# Mutating a minibinder against a Cryptosporidium divalent cation tolerance protein

The target is a divalent cation tolerance protein from Cryptosporidium.

Target sequence: MADKVDEFDAILVYVTTSSQSEALLIAKTLVEQNLCACVNIIPEIRSIYSYDGKINDNIEVMLVIKSTQDLFPALEKNILELHSYEVPEIIATKIDFGHSKFINWIRETVKKE

Starting minibinder: QDEIDEFIEYLKNVKFKEDEEGRARKKHIEKLIKRLKRVAKKGNEELAKDTIEVAREIVEANQ

A model of the two together, with the target as the first chain:
């Protein structure tokens, strides 16, 4: 079956936060509103990046969010309303392949707005 | 409830440093106050507790 719906495509959204508590608040808020089907929280990542002329090395938390493409604007808005960073990492990619029952579960679980 | 309202008043009176980090914390607290009011109005006690926890961490980091 060809994947024809770009707005209903399942997506992974990656979000980095500074703390476990912030990640948990964001994750529960998104799931409670059916803006995503699932959030995995990776409790410790090490972020190396250049900013303002210097190398930063921080311990952060990563959220991996399963949702659909049509919901990305609502996801972004809600994350921005909770996120501590002025410019948070919120990036997404399409799920090109997946176990069909799991992919269907994502689509069926999220709200249709 | 009344306890959440008291906590919100407490948050409004926290003094933040007037540097970049303090201004960022103040903005974050303001976002959390808005969220806390919304979740409390809906009666979502679990999310209210989670929101309070994040807010407490910000205040502690500000000391």
């Amino acid at each position: 079956m060809a994947d024809k719906v770009d707005e209903f495509d399942a997506i992974l959204v990656y979000v980095t936060t500074s703390s476990q508590s912030e990640a948990l608040l964001i994750a529960k808020t998104l799931v409670e509103q059916n803006l995503c089907a699932c959030v995995n929280i990776i409790p410790e990542i090490r972020s190396i990046y250049s900013y303002d002329g210097k190398i930063n090395d921080n311990i952060e938390v990563m959220l991996v969010i399963k949702s659909t493409q049509d919901l990305f604007p609502a996801l972004e808005k809600n994350i921005l309303e909770l996120h501590s960073y002025e410019v948070p990492e919120i990036i997404a990619t399409k799920i090109d392949f997946g176990h069909s029952k799991f992919i269907n579960w994502i689509r069926e679980t999220v709200k249709k707005e | 409830q009344d306890e959440i309202d008291e906590f919100i008043e407490y948050l409004k009176n926290v003094k933040f440093k007037e540097d970049e980090e303090g201004r960022a914390r103040k903005k974050h607290i303001e976002k959390l106050i808005k969220r806390l009011k919304r979740v409390a109005k809906k009666g979502n006690e679990e999310l209210a507790k989670d929101t309070i926890e994040v807010a407490r961490e910000i205040v502690e980091a500000n000391q």

Every structure and binding outcome here comes from computation, and nothing was measured.

Trial 1. With K31→E + E57→L introduced, the binder's predicted affinity for the target fell sharply. In the starting design, K31 on the binder's second helix hydrogen-bonded to the backbone of target L80 and H83 and rested against target E81. On the third helix, E57 hydrogen-bonded to target S21. The variant had no reliable pose. Glutamate cannot donate hydrogen bonds to backbone carbonyls, and leucine cannot accept one from serine, so either mutation could be responsible.

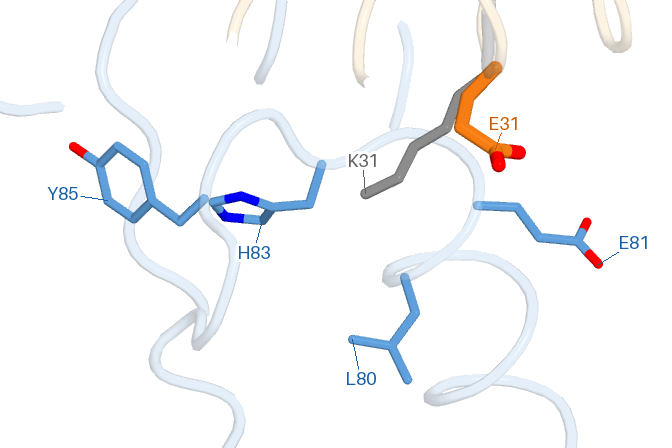
K31→E near target L80, E81 and H83, with the old side chain gray, the new one orange and target residues blue. These views use one predicted model apiece and draw its polar contacts as dashes; the text counts only contacts that most of the models share.

Trial 2. The way I see it, L47→M + D50→K was a large loss for predicted binding. Both positions are on the binder's third helix, where L47 had nestled against target K28, T29 and E32, and D50 had formed a salt bridge with target K28. The variant could not be placed with confidence. Lysine at 50 may have been repelled by its former partner, and flexible methionine may have fitted less snugly than leucine.

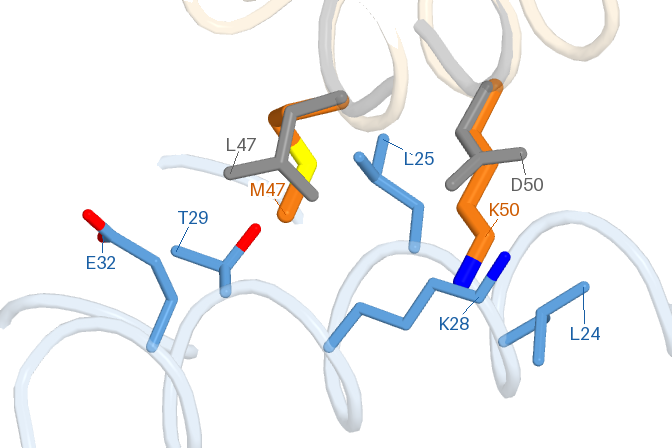
L47→M + D50→K, overlaid on the earlier pose beside target L25, K28, T29 and E32.

Trial 3. As a variant of the working design, still the starting sequence, K31→D + E53→D was predicted to be a far weaker binder. Its position on the target was uncertain. Binder E53 had only grazed target S21, which makes K31 the likelier cause. A short, negative aspartate is a poor substitute for a long, positive lysine beside backbone oxygens and the acidic target E81.

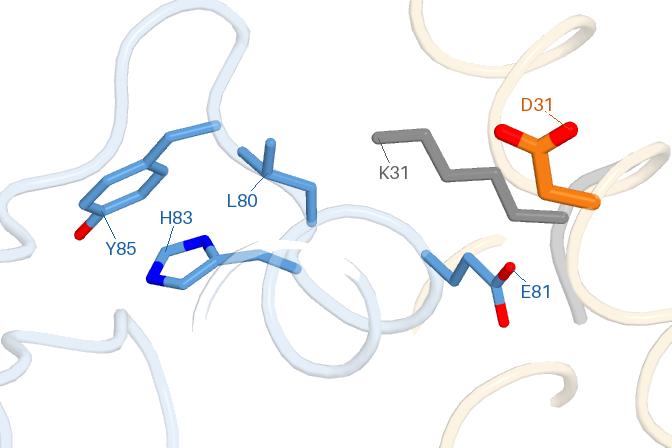
K31→D with target L80, E81, H83 and Y85.

Trial 4. Consider E30→K + K42→A, which left predicted binding about where it was. Both positions belong to the binder's second helix, and neither made lasting contact with the target before or after. That probably explains why a charge could be reversed and another removed to so little effect. The mutations were not kept.

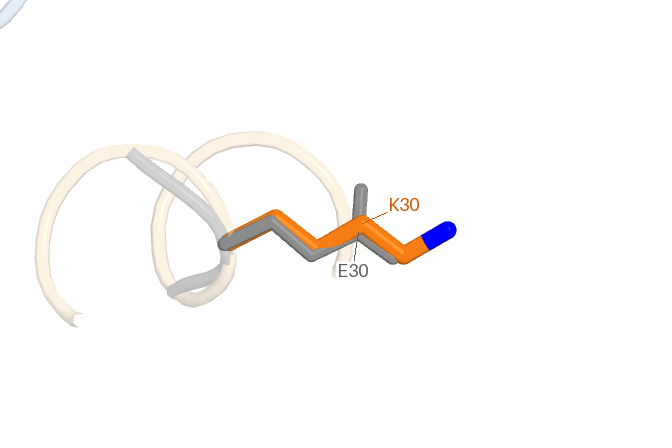
E30→K, with no target residue near enough to be drawn.

Trial 5. In the predictions, R35→L + E53→T appeared to compromise binding. R35, on the binder's second helix, had hydrogen-bonded to target N78, formed a salt bridge with target E81 and lain against target L82. Binder E53 had only brushed target S21. No dependable pose emerged, but leucine can make neither of arginine's polar interactions and may have offered too little in exchange. Threonine, a poor helix former, could also have contributed.

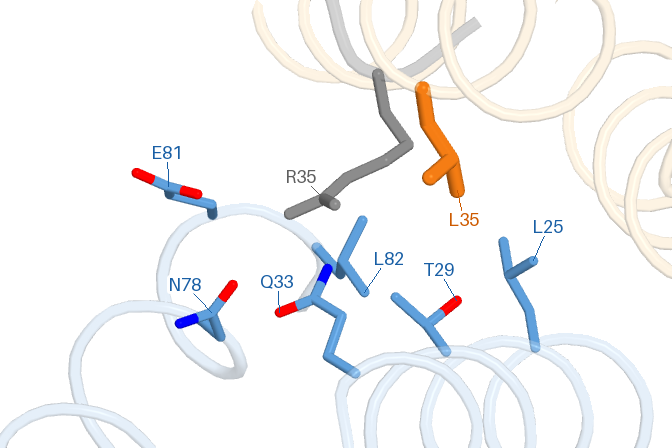
R35→L among target T29, N78, E81 and L82.

Trial 6. With R35→F + D50→A in place, predicted binding was much stronger than for the working design. Binder F35 gave up arginine's bonds to target N78 and E81 and packed against target T29 and L82. Binder A50 lost the salt bridge to target K28 and lightly touched target L25. My inference is that a broad aromatic ring covers this partly nonpolar patch better than arginine, or the smaller leucine of trial 5. Alanine also suits a helix and a leucine neighbor, so the credit cannot be divided. This became the working design.

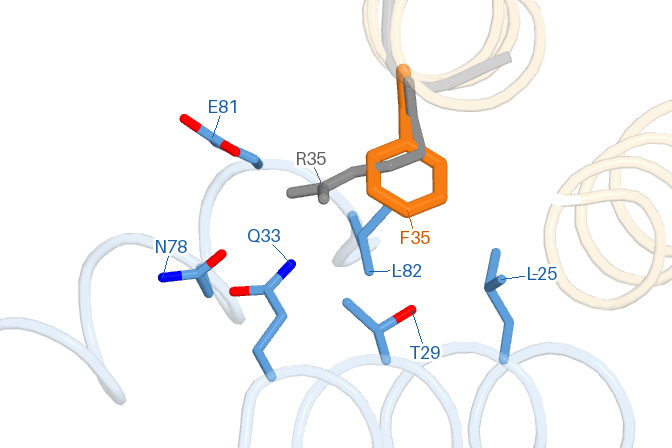
R35→F among target L25, T29, E81 and L82.

Trial 7. Once N44→D + I58→T was introduced, predicted affinity rose. N44, in the loop between the binder's second and third helices, had hydrogen-bonded to target E32, whereas D44 put a negative charge close to that glutamate. Position 58, on the third helix, had no persistent target contact as either residue. The contacts do not explain the gain, since trading a hydrogen bond for neighboring like charges would normally be a cost. Both mutations joined the working design.

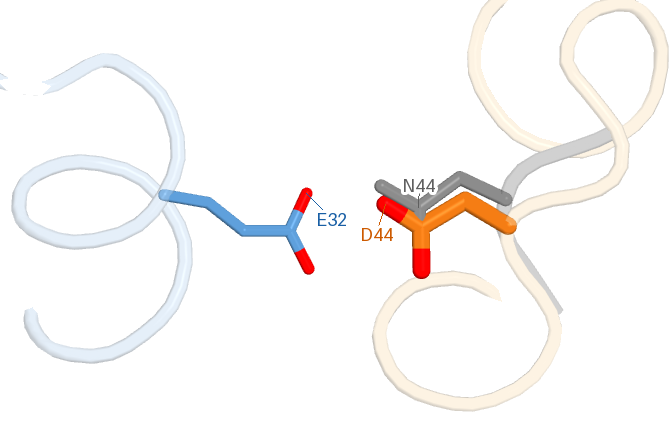
N44→D beside target E32.

Trial 8. As I read the prediction, K31→P + V54→F was a major loss for binding, and it left no trustworthy pose. Proline cannot reproduce binder K31's hydrogen bonds to the backbone of target L80 and H83, and it tends to kink a helix. On the third helix, binder V54 had fitted against target S21 and L25, where phenylalanine may be too bulky. Either problem could have been enough.

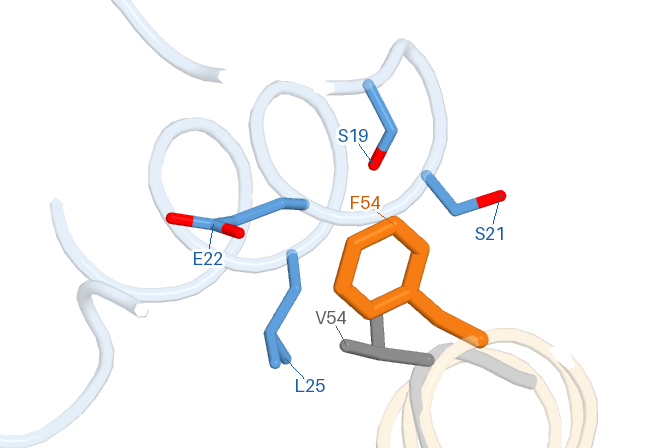
V54→F, overlaid on the earlier pose beside target S19, S21, E22 and L25.

Trial 9. Compared with the working design, the K27→H + K31→Y variant was expected to bind far more weakly. K27, one turn from K31 on the binder's second helix, had formed a salt bridge with target E86. The variant's placement was unresolved, but the mutations removed two positive charges from a face that meets target E81 and E86. Histidine is mostly neutral, and tyrosine's rigid ring probably cannot reach the backbone as lysine did.

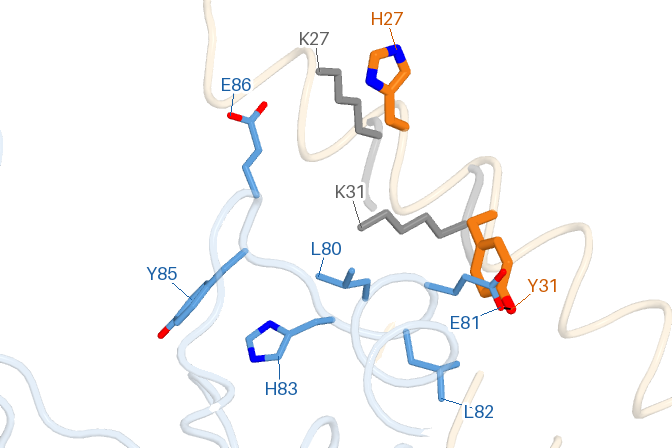
K27→H + K31→Y near target L80, E81, H83 and E86.

Trial 10. Take L47→A + V54→A, which greatly worsened modelled binding. Binder L47 had packed against target K28, T29 and E32, and binder V54 against target S21 and L25. In their place, A47 only skimmed target L25, and A54 only skimmed target S21 and L25. Binder E57 gained a hydrogen bond to target S19 and closer packing on target S21, apparently without making up the difference. This suggests that the third helix needs nonpolar bulk at one or both positions.

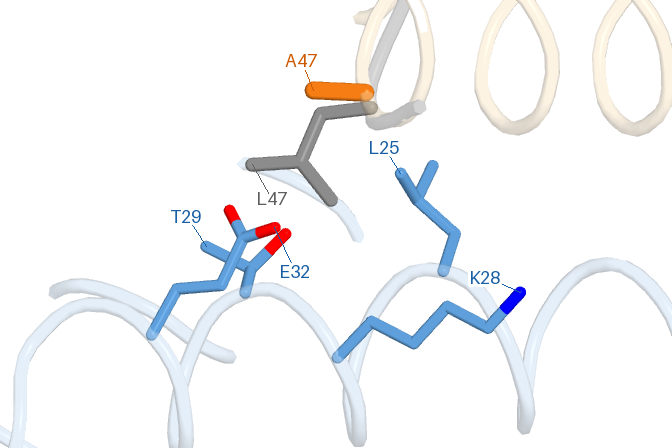
L47→A with target L25, K28, T29 and E32.

Trial 11. Going by the computation, H28→N + E57→Q appeared to weaken binding severely. Binder H28 had hydrogen-bonded to the backbone of target L82 while resting on target S84. N28 kept the S84 contact but lost the bond, perhaps because asparagine has less reach. Binder Q57 still hydrogen-bonded to target S21, as E57 had. The visible change points to position 28, although losing the charge at 57 may also have mattered.

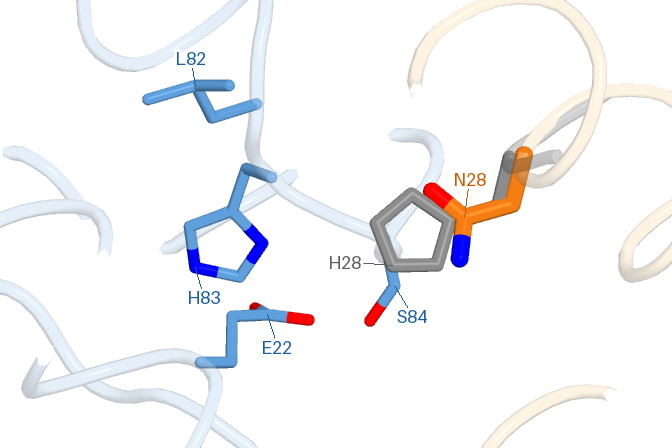
H28→N with target E22, L82, H83 and S84.

Trial 12. With K31→R + L47→Y in place, computed binding was far weaker than for the working design, and no convincing pose was found. Arginine preserves the charge at binder position 31, but its wide, flat tip may not fit where lysine met the backbone of target L80 and H83. Tyrosine may likewise have crowded binder L47's spot against target K28, T29 and E32. The pairing leaves open whether arginine alone would be tolerated.

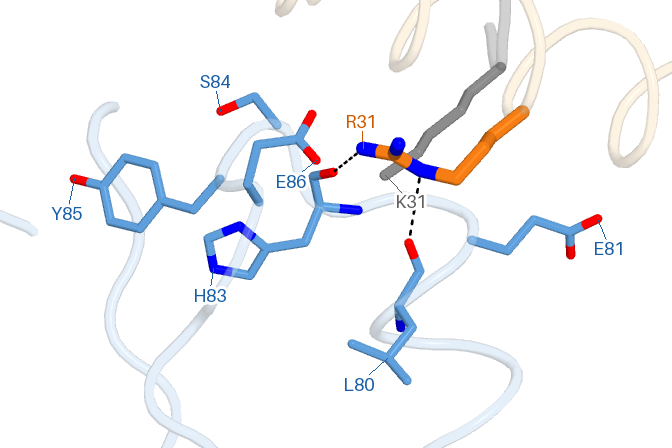
K31→R near target L80, E81, H83 and E86.

Trial 13. When K31→H + V54→K was introduced, predicted affinity dropped steeply. The binder again had no well-defined position. Histidine is shorter than lysine and usually uncharged, so it probably could not maintain the bonds to the target backbone. Lysine at binder position 54 brought a charge to where valine had met target S21 and the nonpolar L25, and burying a charge without a close partner is costly.

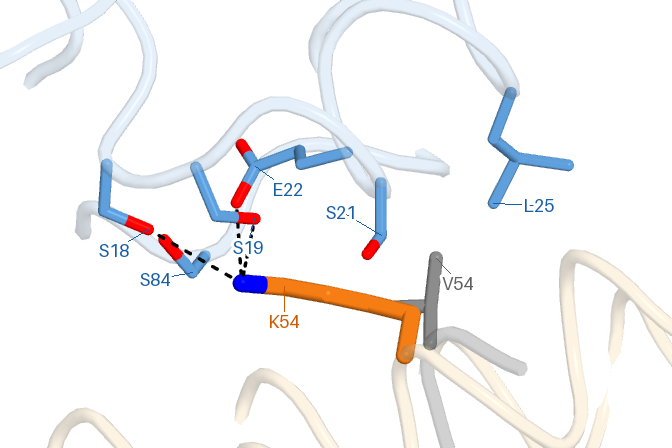
V54→K near target S21, E22 and L25.

Trial 14. To my eye, L32→E + D44→N was a heavy loss for predicted binding. L32, on the binder's second helix, had lightly touched target L25 and L82. The variant adopted a different pose, in which binder E32 hydrogen-bonded to target S19 and S21 and to the backbone of target Q20 and S21. Binder N44, restored to its starting identity, made no lasting contact, whereas D44 had sat near target E32. A charge next to those target leucines may have displaced the binder, and the new hydrogen bonds did not seem to compensate.

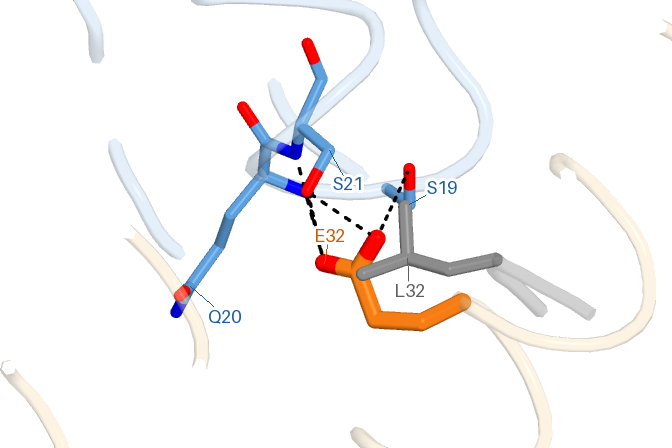
L32→E in superimposed binders, with target S19, Q20 and S21.

Trial 15. As a variant of the working design, K31→Y + F35→H was modelled as a much poorer binder, with no clear placement on the target. Tyrosine again displaced the lysine that bonded to the backbone of target L80 and H83. Histidine kept a ring at binder position 35, but a smaller, more polar one that probably suits target T29 and L82 less well. K31→Y also featured in trial 9, so it could account for the result alone.

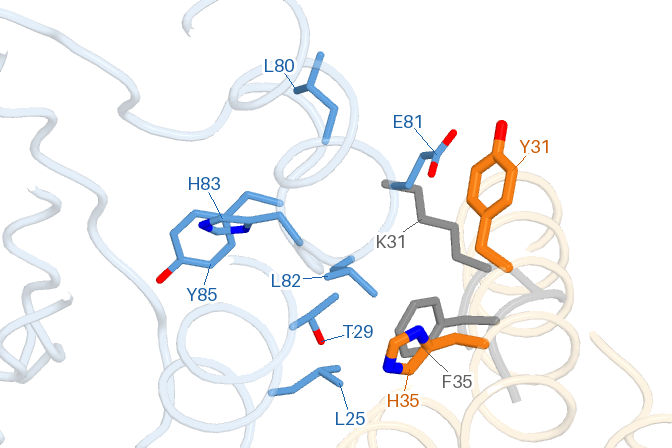
K31→Y + F35→H near target T29, L80, E81, L82 and H83.

Trial 16. Consider K27→Y + T51→E, which made predicted binding far worse. Tyrosine could not preserve binder K27's salt bridge with target E86. T51, on the binder's third helix, had only slight contact with target L25, but glutamate would bring a longer, charged side chain to that nonpolar surface. With no reliable pose for the variant, both explanations remain inferences.

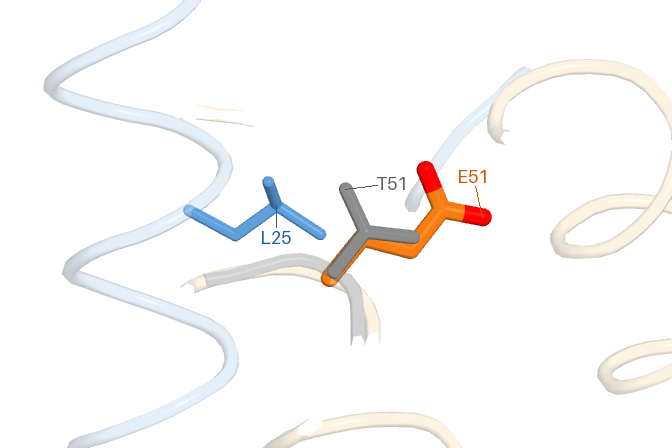
T51→E beside target L25.

The best design overall came from trial 7 and carried R35→F + N44→D + D50→A + I58→T. It was predicted to bind far better than the starting design, with a confidently modelled interface.

Final minibinder: QDEIDEFIEYLKNVKFKEDEEGRARKKHIEKLIKFLKRVAKKGDEELAKATIEVARETVEANQ

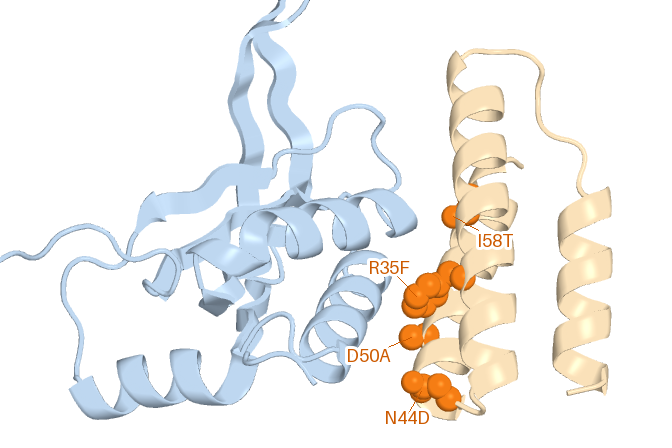
The whole final complex, with the target pale blue, the binder pale orange and side chains that differ from the start shown as orange spheres.

So what does this target want? The predictions favor a binder that covers the patch around target L25, T29 and L82 with well-sized nonpolar side chains. That meant F35 against target T29 and L82, L47 against target K28, T29 and E32, a small A50 against target L25, and V54 against target S21 and L25. Variants that shrank or enlarged binder L47 and V54 fared poorly, as did those with a charge at binder 32, 51 or 54.

Around that patch, the predictions favor specific polar partners. Binder K31 and H28 hydrogen-bond to the target backbone between L80 and H83, and every variant that replaced either was predicted to bind far worse. Binder K27 and R38 pair with target E86 and E81 respectively, binder E46 pairs with target K28, and binder E57 hydrogen-bonds to target S21. The salt bridges from binder 35 and 50 could be given up, while the gain from N44→D + I58→T remains unexplained.

All mutations came in pairs, so advice on any one position is an inference. With that caveat, the predictions favor keeping the binder's K27, H28 and K31, using phenylalanine at 35 with alanine at 50, and avoiding charged side chains beside target L25.